Nanobody variants against 2,4-dihydroxyhept-2-ene-1,7-dioic acid aldolase

The target was a bacterial 2,4-dihydroxyhept-2-ene-1,7-dioic acid aldolase, or one domain of it.

Target sequence: MTESRAVVGTPHASRYLQQLCKHWAHRFETEFSPTDARIALPLGETRLSASAETLTIDLTAQDAASLPDLRDVVVRHIERFAFRETLRFDWT

Starting nanobody, numbered sequentially along the chain: QWQLVESGGGLVQAGGSLRLSCTASGFLLSDYINGWYRQTAGNEREWVAFIIKGGITSYADSVKGRFTISRDNAKNTVYLQMNSLKPEDTAVYYCAALDYPTLDPSWGQGTPVTVSS

All complexes were modeled, and the binding outcomes drawn from them are predictions, not measurements.

Design 1. The replacement D99P, in the binder's CDR3, was expected to help and was carried forward. Neither residue made a lasting contact with the target, but the neighboring Y100 gave up its hydrogen bond to target D69 and traded contact with target V73 for L43, while binder P101 reached V73. Proline restricts the backbone, so the benefit may have come from shaping the loop.

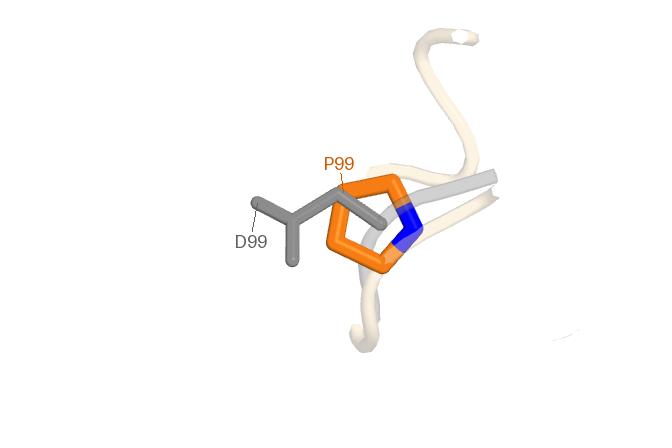
D99P, with the old side chain in gray and the new in orange; target residues, blue in other close-ups, are too distant to be drawn. In every panel, a dashed line is a polar contact in that particular model; a bond that most other predictions lack is treated as absent in the text.

Design 2. I56V/L98D was expected to hurt greatly compared with the best design so far. In CDR2, I56 had rested against target Q62 and D63, and in CDR3, L98 had met target F28; the variant could not be placed reliably. A carboxylate is a poor substitute for leucine beside an aromatic ring, although the shorter valine may also have contributed.

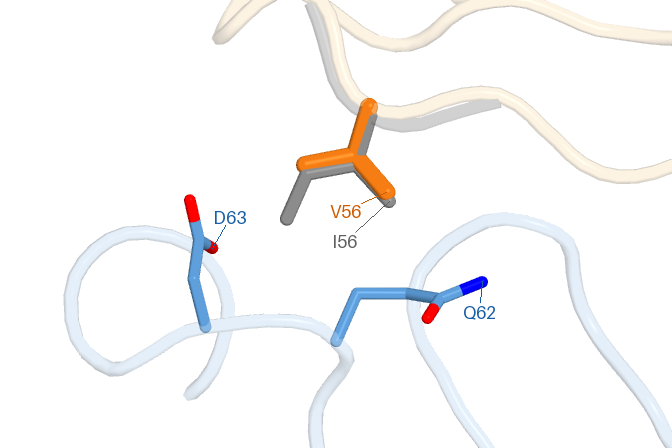
I56V beside target Q62 and D63, superimposed on the earlier design's pose.

Design 3. For P101A/L103N, both in CDR3, the expectation was that it would hurt severely. P101 had lain against V73 and R76 of a target helix, and L103 among target F28, L41 and V73. No dependable binding geometry remained. A polar amide in that nonpolar cluster was a plausible cause, though the two replacements were not separated.

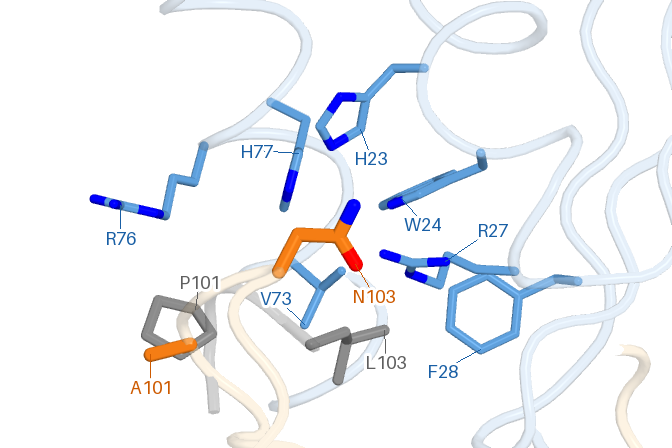
P101A/L103N on the earlier design's pose, with target W24, F28, V73 and R76 among the residues drawn.

Design 4. I52L, in CDR2, was expected to hurt. Leucine kept the contacts with target P42 and Q62 and added L43, but binder I56 lost its hold on target D63. Moving the branch point of the side chain may have disturbed the neighboring fit by more than the added contact was worth.

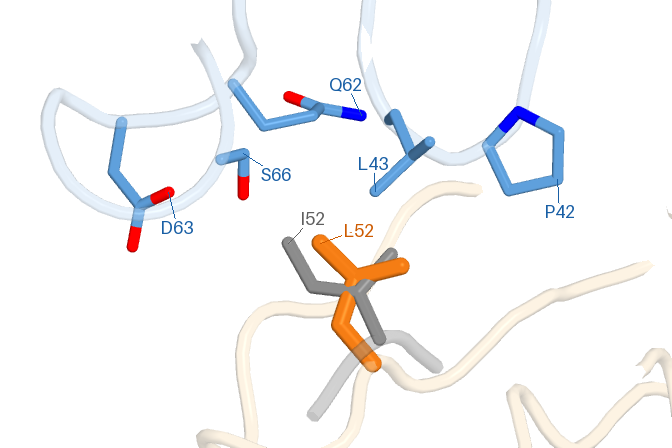
I52L with target P42, L43, Q62, D63 and S66.

Design 5. The pair I56H/Y100W was expected to hurt badly. I56 had contacted target Q62 and D63, and Y100 target L43 and D69, whereas the variant's position on the target was uncertain. Either the more polar histidine or the bulkier tryptophan could have been responsible.

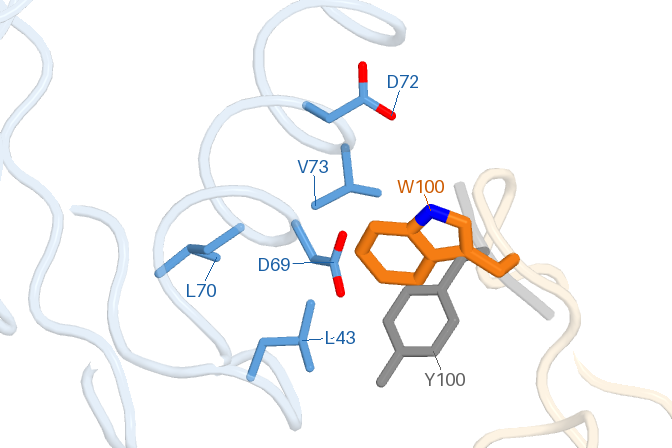
Y100W with target L43, D69, L70, D72 and V73.

Design 6. In CDR1, I33Y was expected to hurt greatly. Isoleucine had fitted against the target loop residues P42 and L43, and with tyrosine no reliable complex emerged. This nonpolar patch probably lacked room for a large ring with a polar tip.

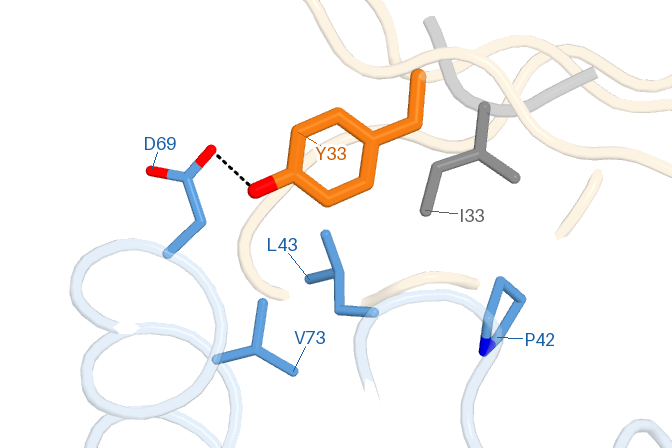
I33Y with target P42, L43, D69 and V73.

Design 7. P105D, at the end of CDR3, was expected to hurt severely. Proline had lain against target R27, and the variant had no well-defined binding mode. Aspartate can pair with arginine, but binder D104 had already supplied such a partner for R27. A second acid probably could not make up for the loss of proline's shape and rigidity.

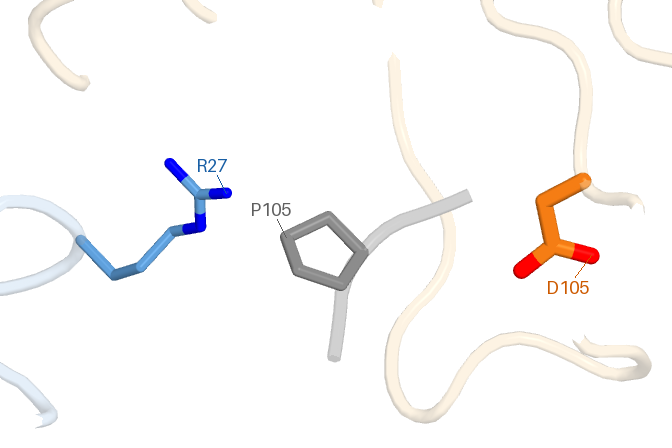
P105D beside target R27, superimposed on the earlier design's pose.

Design 8. Y100L was expected to help greatly, and it joined D99P in the best design so far. Tyrosine had contacted target L43 and D69, while leucine kept only D69. A smaller side chain may have let this version of CDR3 sit more easily, but the contacts did not explain so large a gain.

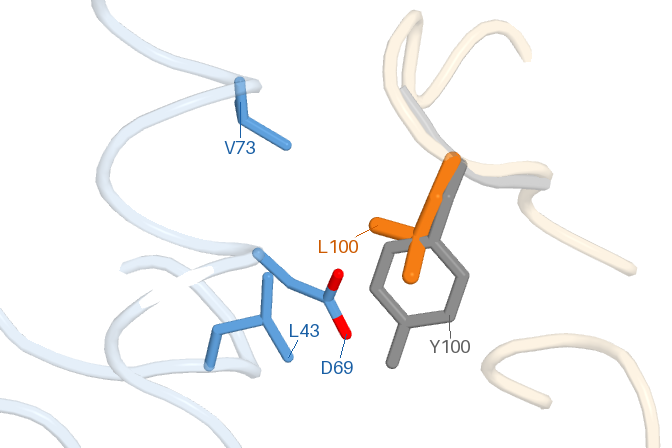
Y100L with target L43, D69 and V73.

Design 9. Together, the CDR2 replacements F50N/I56G were expected to hurt. F50 had covered target F28 and P42, but asparagine reached only P42. Glycine merely grazed target Q62, where I56 had engaged both Q62 and D63. Binder W47 also lost target F28, and binder L103 lost target L41. Removing nonpolar bulk seemed to loosen the wider interface, with neither replacement singled out.

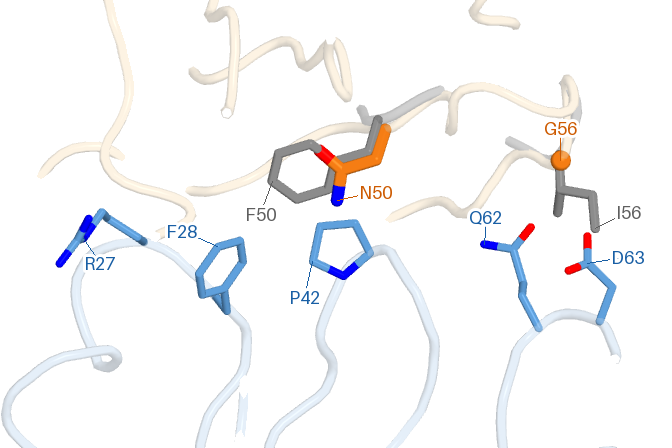
F50N/I56G with target R27, F28, P42, Q62 and D63.

Design 10. P101R was expected to make little difference and was not kept. Proline had rested on D72, V73 and R76 of the target helix; arginine gave up that packing and brought its positive charge near R76. The absence of a clear penalty suggested that position 101 was tolerant.

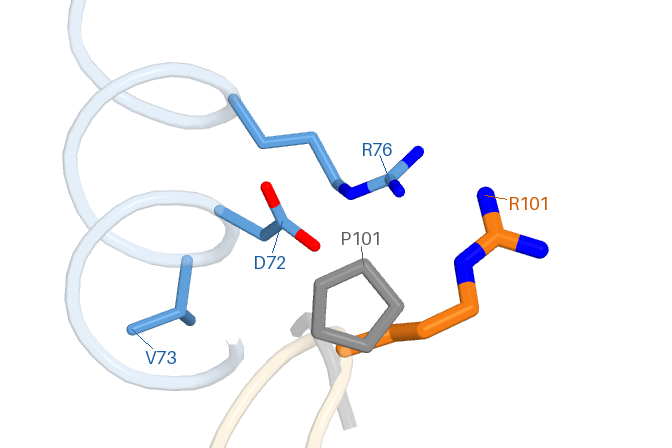
P101R with target D72, V73 and R76.

Design 11. L100K was expected to hurt badly. Leucine had lain against target D69, and although lysine offered an opposite charge, the variant could not be positioned with confidence. The cost of stripping water from a charged group near target L43 and V73 may have outweighed any attraction.

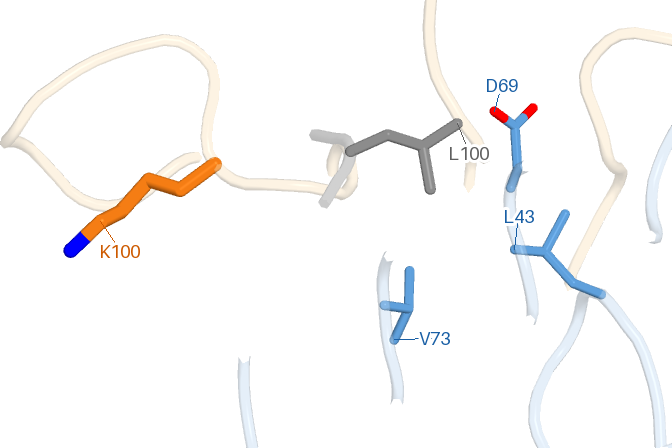
L100K on the earlier design's pose, with target L43, D69 and V73.

Design 12. G54H/P101R was expected neither to help nor to hurt, and was set aside. In CDR2, histidine reached target A65, where glycine had made no persistent contact. R101 exchanged proline's packing for a backbone hydrogen bond with target R76, and binder L100 moved from target D69 to L43. Since P101R alone had also been neutral, the histidine contact appeared to add little.

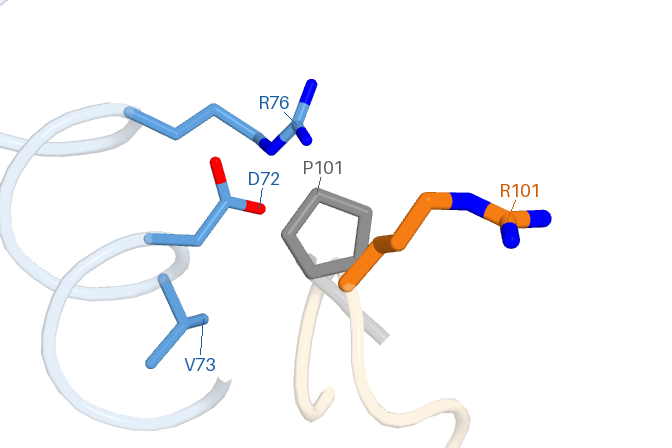
The P101R replacement of this pair, with target D72, V73 and R76.

Design 13. L100H/L103W was expected to hurt greatly. L100 had touched target D69, and L103 had occupied the cluster of target F28, L41 and V73; with rings at both positions, no trustworthy arrangement was found. Tryptophan may have overfilled the cluster, but an effect of histidine could not be excluded.

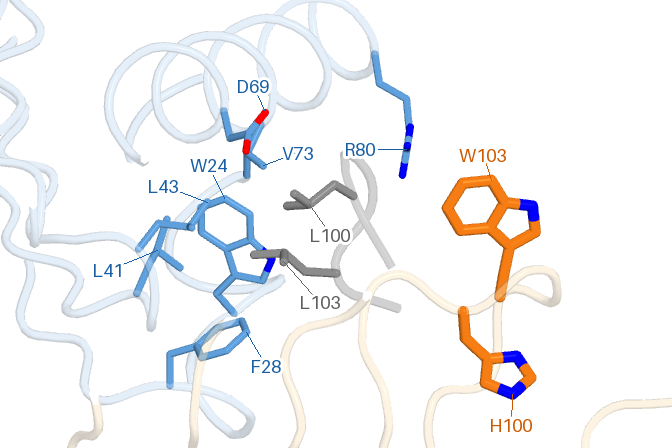
L100H/L103W on the earlier design's pose, with target residues including W24, F28, L41, D69 and V73.

Design 14. P101Q was expected to leave binding about the same and was not retained. Glutamine only brushed target V73, R76 and H77, in place of proline's closer fit against D72, V73 and R76, and binder L100 again shifted from target D69 to L43. Close packing at position 101 appeared dispensable.

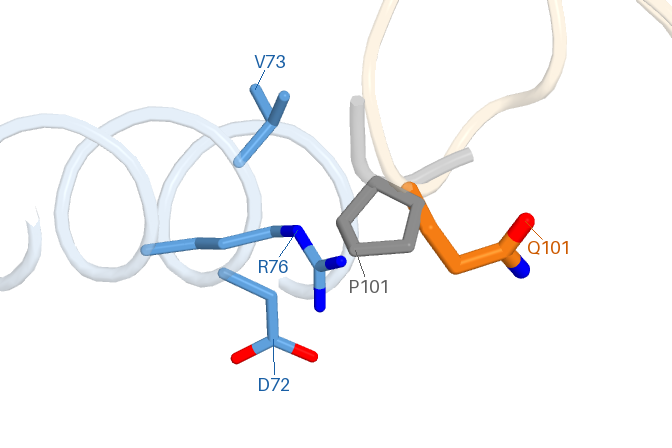
P101Q with target D72, V73 and R76.

Design 15. Little change was expected from I33V, and isoleucine stayed. Valine held target P42 but no longer reached L43, and binder L103 lost target L41. Position 33 thus seemed to accept a slightly smaller aliphatic side chain far more readily than a tyrosine.

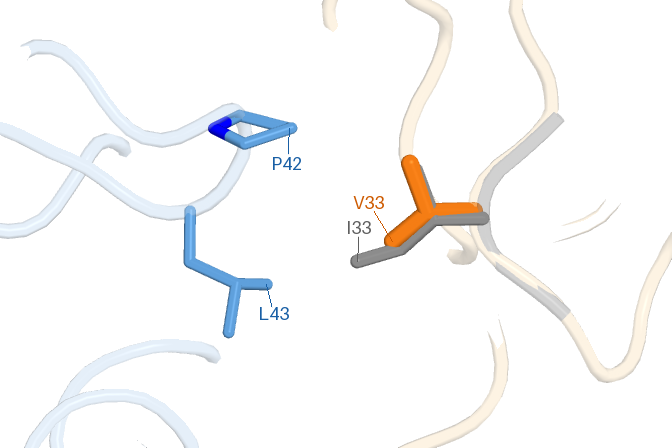
I33V with target P42 and L43.

Design 16. I33V/P99T was expected to hurt severely. Valine again kept only target P42, and threonine, like proline, made no lasting target contact. Binder D104 lost its salt bridge to target R27, which came to lie against binder W47. Because I33V alone had been neutral, the comparison implicated P99T, at least alongside valine, and supported the idea that P99 organized CDR3.

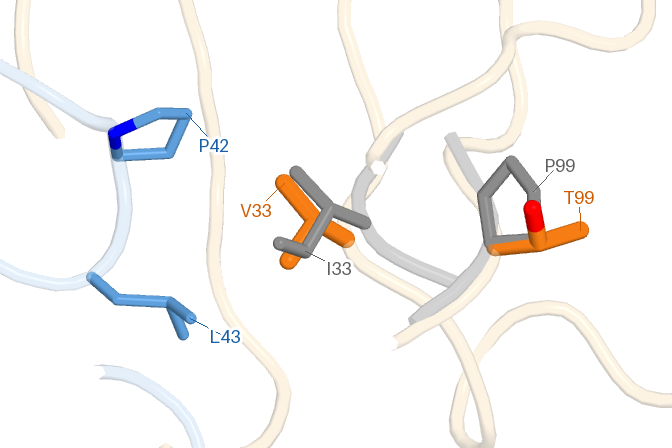
I33V/P99T with target P42 and L43.

Design 17. L100Y/P101K was expected to help, and both replacements were kept. The restored tyrosine lay against target L43, whereas leucine had met D69, and lysine only skimmed target D72, V73 and R76, where proline had packed. Elsewhere, binder K53 formed a salt bridge with target D69, and binder L103 reached target W24. This variant differed from design 1 only by P101K, so lysine in place of proline was favorable beside Y100. Removing that proline may have let the loop accommodate tyrosine, which would explain why leucine had been preferred while P101 remained.

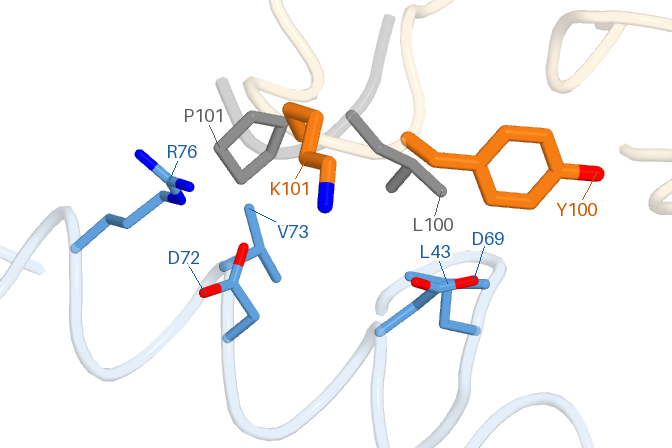
L100Y/P101K with target L43, D69, D72, V73 and R76.

Design 17 was the best overall. It differed from the start by D99P/P101K and was predicted to bind far better.

Final sequence: QWQLVESGGGLVQAGGSLRLSCTASGFLLSDYINGWYRQTAGNEREWVAFIIKGGITSYADSVKGRFTISRDNAKNTVYLQMNSLKPEDTAVYYCAALPYKTLDPSWGQGTPVTVSS

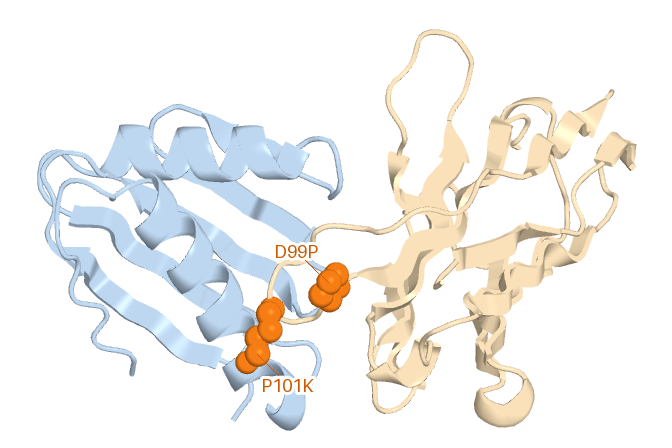
The whole final complex, with the target in pale blue, the binder in pale orange and the side chains that differ from the start as orange spheres.

The predictions favored a binder with well-fitted nonpolar side chains: L103 among target W24, F28, L41 and V73; W47, F50 and L98 around target F28; isoleucine or valine at 33 against target P42; and isoleucines at 52 and 56 along target P42, Q62 and D63. They also favored proline at 99, apparently for loop shape, and at 105, against target R27. In the best model, binder Y37 and E44 made hydrogen bonds to the target's R27 backbone and H26, respectively, and binder K53 paired with target D69, although those positions were never varied.

Binder positions 100 and 101 were best chosen together. Leucine was preferred beside proline, and tyrosine followed by lysine ranked highest. The predictions disfavored tyrosine at 33, leucine at 52, threonine at 99, lysine at 100 and aspartate at 105, the last two despite a nearby opposite charge on the target. On the evidence of paired replacements only, they also argued against polar residues at 50, 98 or 103, tryptophan at 100 or 103, and giving up isoleucine at 56.